The target is a PKD domain-containing protein from a Thermoplasmata archaeon.

Target sequence: MKVKARDTWGAASIWSESLNVTITDNTPPEVPEISGPAEGKPGSQYLYNLLTTDGQGQNIYYFVDWGDNTTTGWLGPYVSGTMIHVTHSWSEKGTYTIKAKAKDTFDAESDWGTLQVVMPTEYKFSLNGFLEHLLGMFPHMFPILRHLMGY

Starting nanobody, numbered sequentially like the target: QVQLVESGGGLVQTGDSLRLSCAASGRSLSNSAMGWFRQAPGKERELVAAITPSGDAAYYADFAKGRFTISRDNAKNMLYLRMSSLKPEDTAVYYCAAADDDVIADYPRNWDYWGQGTQVTVSS

Folding the sequences together gives this model.
């Protein structure tokens, strides 16, 4: 590498400027936006959208932490502003926080974006379950039904 | 080498339905996201619909929601697009695409394999 010292007096400075192009200020991508279903059934797959941009137009990578001790690793490269759609399933009931961050080609990382997702107890319609809910909403009604269900 | 071959295109009338098929060969794509893109004359190629490897979740562009259905049959290494309520603006070359991974990206450059396309023409 040939580098002329900082010389402001003529054509020789052009050489120095061409060699100095490797020093850049870089900013991480913007925090990813996460969208998708906020509720679902345990064991079902759901699709989530991720979107971010890089201020320098560099390619981006996404990293997703699903909140269940699993992650995607780094996904990419994608052109800045490309929306991607990733899927996940949570096998257990619970409340999970999806966290996503992005990085550029220089490994500058954004902060985490988040989306909370609830996987309630699997519910299928049952007459007993419906009747229990109804009885809970109207505690002083349906005395015969309460007796039959052992309440 | 993976090959994708589309079929089922043609000339139809406004309001008709059409089913596109895509036969994949070379290797199984059961671990890959697959999708349909379209390109009208003078426009950029755009994602129509895409489907996860398992077939359990699908993405649809706004213009396709409610009219198009993507599906796949991994045992036959096939991808399908059923199009209903077709409009003249749906006229385009339709391309089958597959990714090396399970991520669905809107941008065509992120898709690794492409068919040669099948023409769909919807007359008024």
């Amino acid at each position: 590498m040939k580098v002329k010292a900082r010389d402001t007096w003529g054509a020789a400075s052009i050489w120095s400027e061409s060699l100095n192009v490797t020093i850049t200020d870089n900013t991480p991508p913007e925090v990813p936006e996460i969208s998708g279903p906020a509720e679902g059934k345990p064991g079902s797959q759901y699709l989530y959208n991720l979107l971010t941009t890089d201020g320098q137009g560099q390619n981006i990578y996404y990293f997703v932490d699903w909140g269940d001790n699993t992650t995607t690793g780094w996904l990419g490269p994608y052109v800045s502003g490309t929306m991607i759609h990733v899927t996940h399933s949570w096998s257990e009931k619970g409340t999970y926080t999806i966290k996503a961050k992005a990085k550029d080609t220089f490994d500058a990382e954004s902060d985490w974006g988040t989306l909370q997702v609830v996987m309630p107890t699997e519910y299928k319609f049952s007459l007993n379950g419906f009747l229990e809910h109804l009885l809970g909403m109207f505690p002083h009604m349906f005395p015969i039904l309460r007796h039959l269900m052992g309440y | 080498q993976v090959q994708l071959v589309e079929s089922g295109g043609g000339l139809v009338q406004t309001g008709d339905s059409l089913r596109l098929s895509c036969a994949a060969s070379g290797r199984s794509l059961s671990n890959s996201a697959m999708g349909w893109f379209r390109q009208a004359p003078g426009k950029e190629r755009e994602l129509v619909a895409a489907i996860t490897p398992s077939g359990d979740a699908a993405y649809y562009a706004d213009f396709a929601k409610g009219r198009f259905t993507i599906s796949r049959d991994n045992a036959k290494n096939m991808l399908y697009l059923r199009m209903s309520s077709l409009k003249p603006e749906d006229t385009a070359v339709y391309y089958c695409a597959a990714a090396d991974d399970d991520v669905i990206a809107d941008y065509p450059r992120n898709w690794d394999y492409w068919g040669q396309g099948t023409q769909v023409t919807v007359s008024s």

All structures and binding effects described here are computed predictions, not laboratory measurements.

## Mutant 1: A105→L, Y107→L

Both positions lie in the binder's CDR3, where A105 rests against target Y78, and Y107 against target V79 and T82. The pair is predicted to be very harmful, and the starting design remains the running best. No reliable bound structure emerges. Leucine may be too bulky at 105 or a poor substitute for the flat ring at 107.

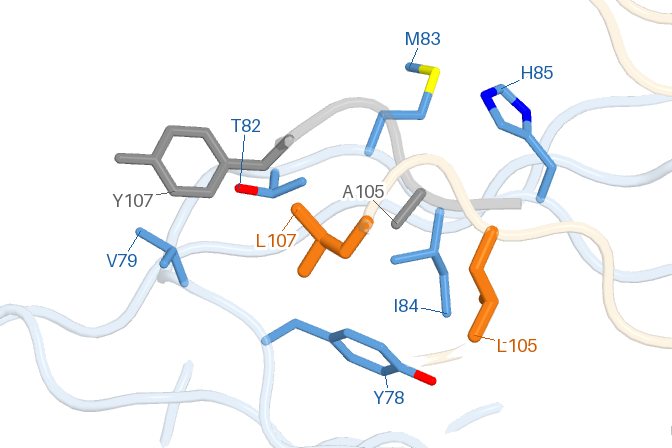
A105→L and Y107→L near target Y78, V79 and T82, with old side chains gray, new ones orange and target residues blue. Only one of the repeated predictions is pictured each time, with dashes for its possible hydrogen bonds; a bond that most other predictions lack is treated as absent in the text.

## Mutant 2: T52→S, A99→S, D101→N

In CDR2, binder T52 touches target T87, while A99 and D101 in CDR3 make no lasting contact. The result is a large predicted gain, and all three mutations enter the running best. S52 hydrogen-bonds to target Q45, perhaps because losing a methyl group lets the hydroxyl reorient. S99 and N101 stay out of contact but could affect loop shape or charge, so the credit cannot be assigned.

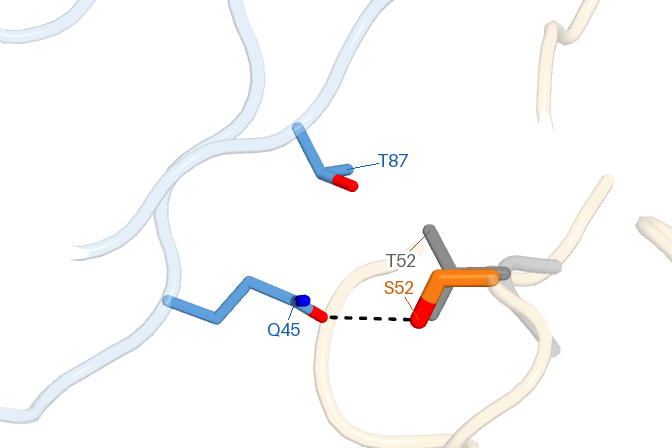
T52→S with target Q45 and T87.

## Mutant 3: S54→R, I104→F, D106→G

Binder S54 in CDR2 hydrogen-bonds to target Q45. In CDR3, I104 touches target H85 and pairs with its backbone, while D106 pairs with the backbone of target M83 and hydrogen-bonds to H85. This mutant is predicted to destabilize the complex and is dropped.

R54 reaches target S89, and F104 adds contact with target L47. However, G106 only grazes M83, and binder A105 and N110 leave target Y78. The new contacts probably fail to compensate for a loosened CDR3.

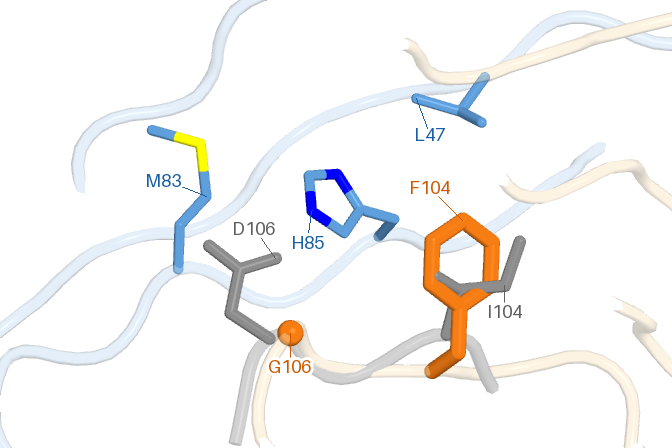
I104→F and D106→G with target L47, M83 and H85.

## Mutant 4: A57→S, Y107→F

Binder A57 in CDR2 brushes target Q45, L47 and T87, and Y107 lies against target V79 and T82. Together the mutations give a large predicted loss and are not kept. Yet S57 hydrogen-bonds to the Q45 backbone and touches L47, while F107 retains the tyrosine's partners and adds target G81. These contacts do not explain the loss.

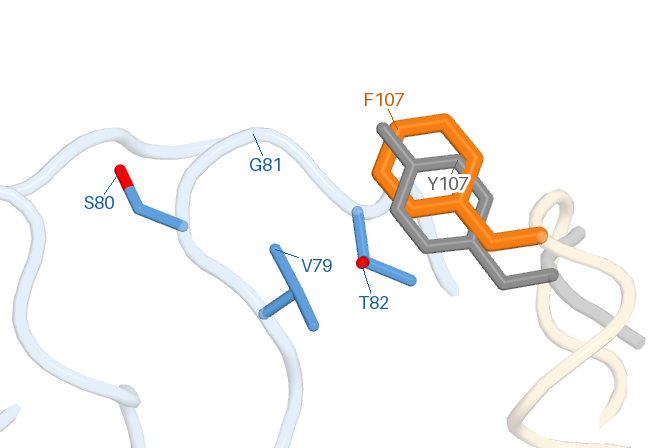
Y107→F with target V79, S80, G81 and T82.

## Mutant 5: S54→N, D56→N, A57→S

All three binder positions are in CDR2 near target Q45: S54 hydrogen-bonds to it, while D56 and A57 only skim it. The combination is predicted to be strongly deleterious, leaving the running best unchanged. The model cannot place the binder with confidence. A57→S has now appeared in two large losses, which makes it suspect, though it is never tested alone.

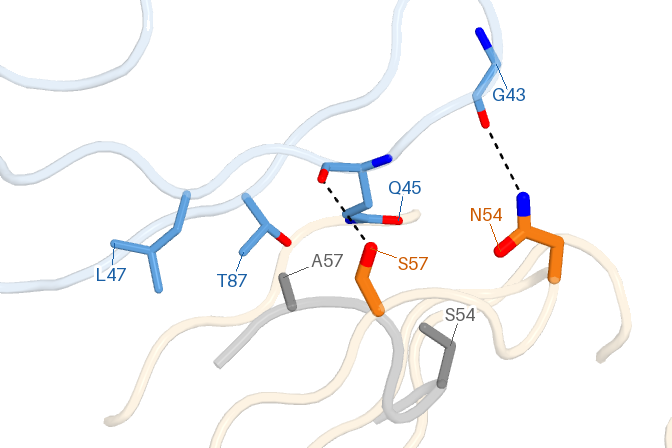
A57→S and S54→N with target G43, Q45, L47 and T87.

## Mutant 6: D56→G, D106→E

Binder D56 has only glancing contact with target Q45, whereas D106 touches target M83, pairs with its backbone and hydrogen-bonds to target H85. The two mutations are predicted to be helpful, and both join the running best.

The backbones of binder G56 and A57 now hydrogen-bond to Q45, plausibly because glycine lets the loop settle closer. The longer E106 keeps the H85 hydrogen bond and lies along both M83 and H85. Binder S52 also gains contact with target T87, and V103 with target Y78. Either mutation could drive the improvement.

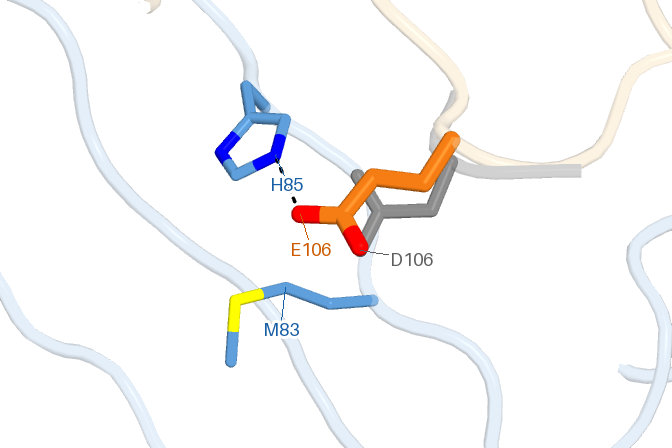
D106→E with target M83 and H85.

## Mutant 7: S52→P, E106→I

Binder S52 hydrogen-bonds to target Q45 and touches T87, while E106 contacts target M83 and hydrogen-bonds to H85. A large predicted loss follows, so neither mutation is retained. No dependable binding arrangement is found. Neither new side chain can form a hydrogen bond, and proline also constrains the backbone, so both ends of the interface may suffer.

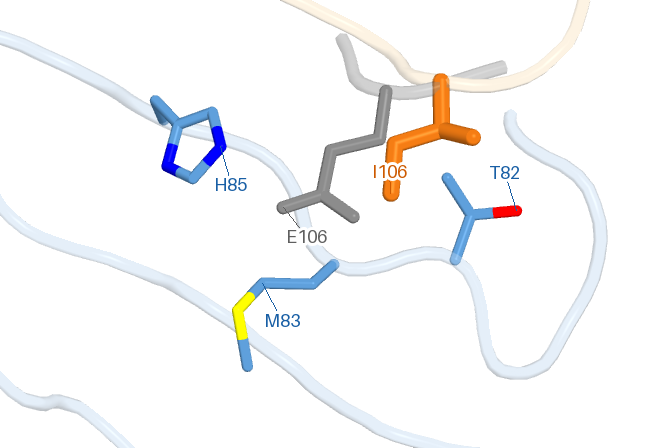
E106→I with target T82, M83 and H85.

## Mutant 8: S52→E

Here only binder S52 changes, the residue that hydrogen-bonds to target Q45 beside T87. Glutamate is predicted to be harmful, and serine stays. E52 touches both target residues but makes no hydrogen bond, and binder S54 and A57 lose theirs to Q45. Binder V103 also leaves target Y78, although R109 gains contact with target V79. The longer side chain probably crowds the polar cluster around Q45.

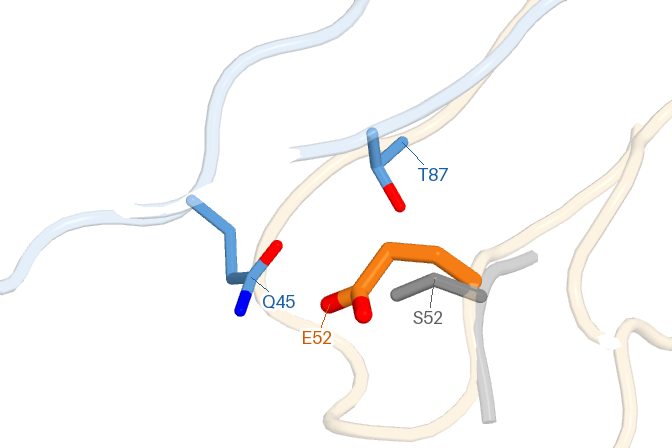
S52→E with target Q45 and T87.

## Mutant 9: Y59→P, R109→E

Binder Y59 in CDR2 leans on target H85, and R109 in CDR3 lightly touches target V79. This pair is predicted to destabilize the complex severely and is discarded. The bound structure is too uncertain to interpret. Proline removes an aromatic ring and may distort the backbone, while glutamate reverses a charge; either could be responsible.

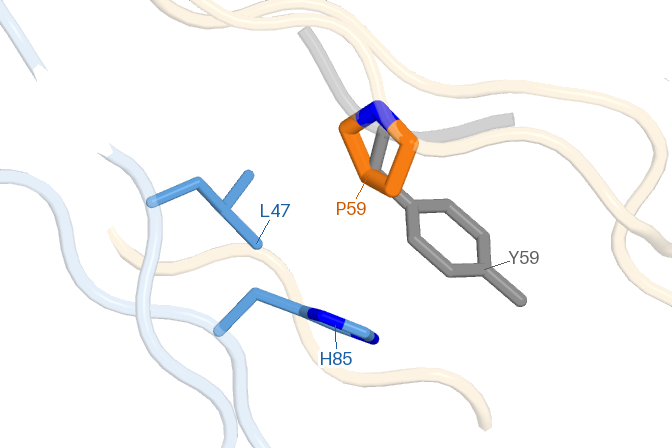
Y59→P with target L47 and H85.

## Mutant 10: V103→W, I104→N

Binder V103 nestles among target L75, Y78, I84 and V86, and neighboring I104 touches target H85 and pairs with its backbone. The mutations are predicted to be highly deleterious and go no further. No credible complex is obtained. Tryptophan may overfill a hydrophobic site that suits valine, and asparagine gives up isoleucine's nonpolar surface and its preference for an extended backbone.

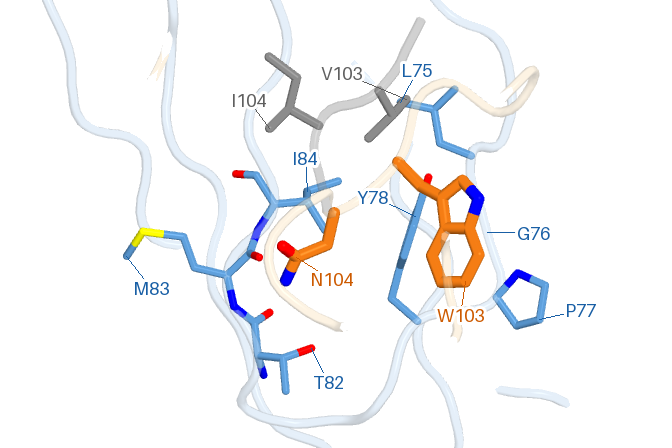
V103→W and I104→N, laid onto the earlier design's pose, with target L75, Y78 and I84.

## Mutant 11: S52→D

Binder S52, with its hydrogen bond to target Q45 and contact with T87, now becomes aspartate. The mutation is predicted to be neutral, and the running best keeps serine. D52 preserves both interactions and adds close contact with Q45, although binder S54 and A57 lose their hydrogen bonds to it. Since aspartate is tolerated and glutamate is not, length probably matters more here than charge.

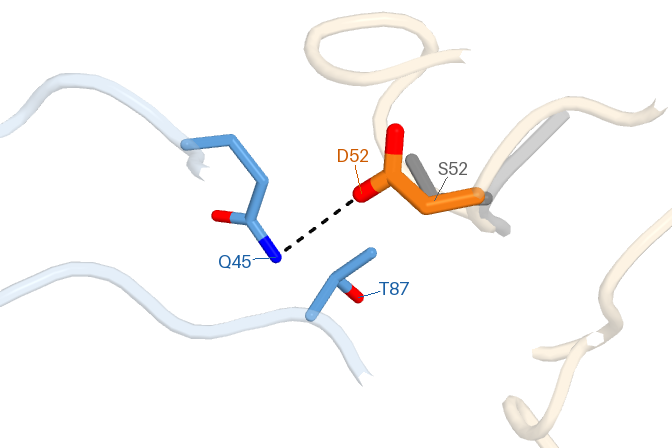
S52→D with target Q45 and T87.

## Mutant 12: Y107→H

Binder Y107 covers the target loop residues V79 and T82. Histidine here is predicted to be beneficial, and this mutant becomes the running best. H107 keeps the same partners, while binder R109 settles against V79 and S52 loses contact with target T87. A smaller ring that retains polar character may fit this loop better, though the contacts alone do not establish why.

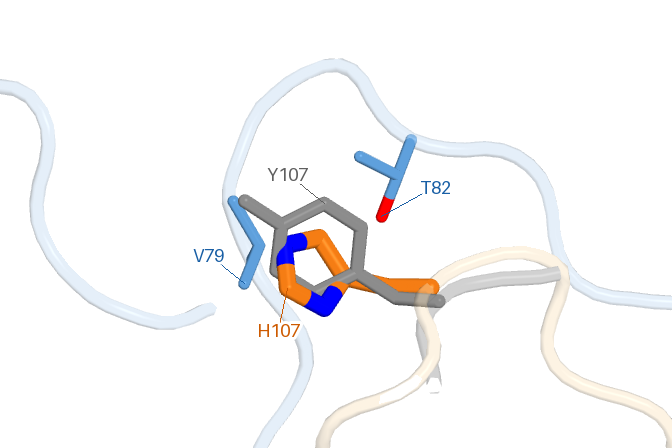
Y107→H with target V79 and T82.

## Mutant 13: V103→M, E106→W, R109→L

In the running best, binder V103 fills the hydrophobic site around target I84, and E106 hydrogen-bonds to target M83 and H85. Binder R109 touches target V79 and hydrogen-bonds to target N59. The outcome is a large predicted loss, and all three mutations are rejected. With no trustworthy placement of the binder, the cause is uncertain. Two charged partners disappear, and the larger side chains at 103 and 106 may not fit.

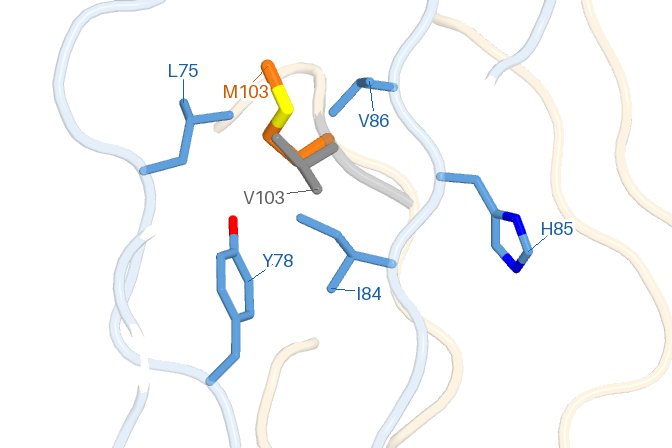
V103→M, laid onto the earlier design's pose, with target L75, Y78, I84 and V86.

## Mutant 14: Y59→V, I104→A

Binder Y59 and I104 both press against target H85, and I104 also pairs with its backbone. Shrinking the two is predicted to be very harmful, so the running best stands. V59 and A104 still touch H85, and the backbone pairing survives, but binder A57 shifts from target Q45 to L47. Smaller side chains likely cover H85 less completely and may let CDR2 slip.

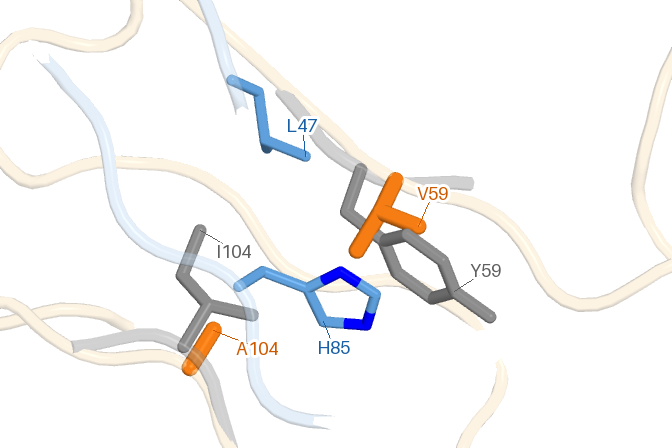
I104→A and Y59→V with target L47 and H85.

## Mutant 15: G56→N, I104→T

Binder G56 hydrogen-bonds through its backbone to target Q45, and I104 sits against target H85. These mutations are predicted to destabilize the complex greatly and are set aside. The model finds no convincing bound structure. Threonine keeps isoleucine's branching but is smaller and more polar, which may weaken contact with H85, though N56 could also contribute.

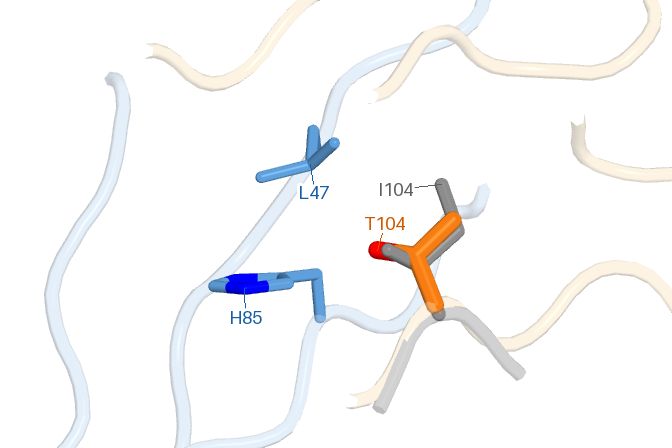
I104→T with target L47 and H85.

## Mutant 16: S52→G, Y59→E, I104→L

Binder S52 hydrogen-bonds to target Q45, while Y59 and I104 flank target H85. The predicted loss is large, and nothing is carried forward. The binder's position is unresolved. Losing both the serine hydroxyl and the tyrosine ring could account for this, so the result says little about leucine at 104 on its own.

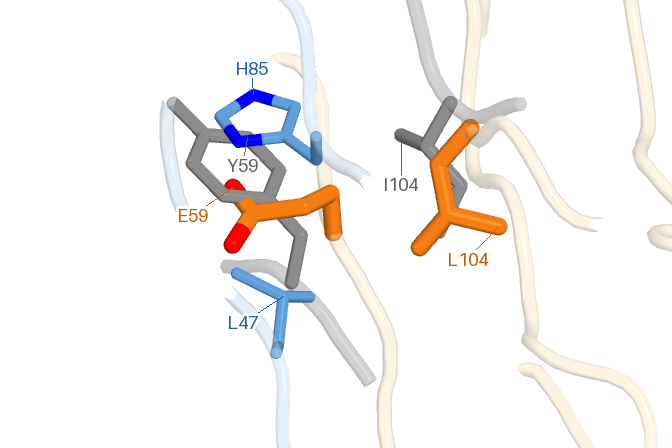
I104→L and Y59→E with target L47 and H85.

## Mutant 17: G56→L

Binder G56 meets target Q45 through a backbone hydrogen bond. Leucine is predicted to be harmless but brings no gain, so glycine remains. L56 rests against Q45, while the backbone hydrogen bonds from binder positions 56 and 57 disappear. Side-chain contact seems to offset their loss, suggesting that glycine is not essential.

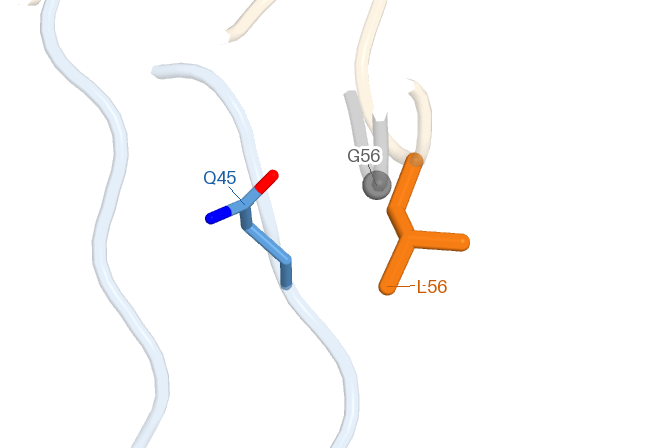
G56→L with target Q45.

## What this target wants

The best design overall is mutant 12, which carries T52→S, D56→G, A99→S, D101→N, D106→E and Y107→H. It shows a large predicted gain over the start, with a confidently modelled interface.

Final sequence: QVQLVESGGGLVQTGDSLRLSCAASGRSLSNSAMGWFRQAPGKERELVAAISPSGGAAYYADFAKGRFTISRDNAKNMLYLRMSSLKPEDTAVYYCAASDNDVIAEHPRNWDYWGQGTQVTVSS

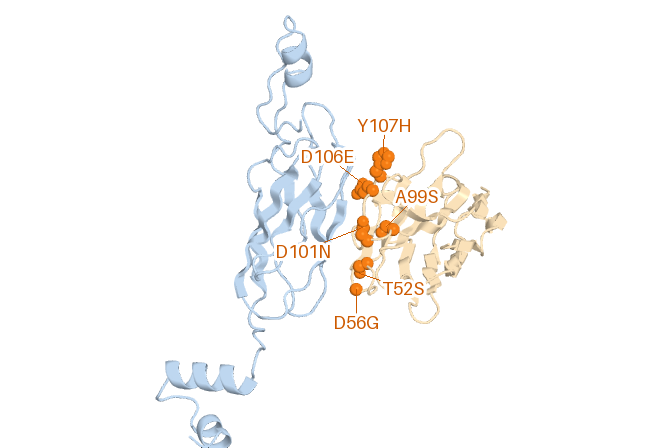
The whole final complex, with the target pale blue, the binder pale orange and side chains that differ from the start as orange spheres.

The predictions favor a CDR3 that pairs with the target backbone at M83 and H85. Binder V103 supplies a compact hydrophobic side chain for target L75, Y78, I84 and V86. Target H85 is surrounded by the nonpolar I104, the aromatic Y59 and the hydrogen-bonding E106 of the binder.

Along the neighboring target loop, binder A105 and N110 contact Y78, and N110 hydrogen-bonds to the P77 backbone. Histidine is favored over tyrosine at binder position 107, against target V79 and T82. Binder R109 also touches V79 and hydrogen-bonds to target N59.

In CDR2, the predictions favor small residues around target Q45: binder S52 and S54 hydrogen-bond through to it, as do the backbones of G56 and A57. Aspartate at 52 and leucine at 56 are each tolerated.

The clearest thing to avoid is glutamate at binder position 52. The predictions also discourage enlarging V103, replacing Y59 or I104, removing the acid at 106, and introducing prolines into CDR2. These warnings come from combined mutations, so they are less certain for any one position.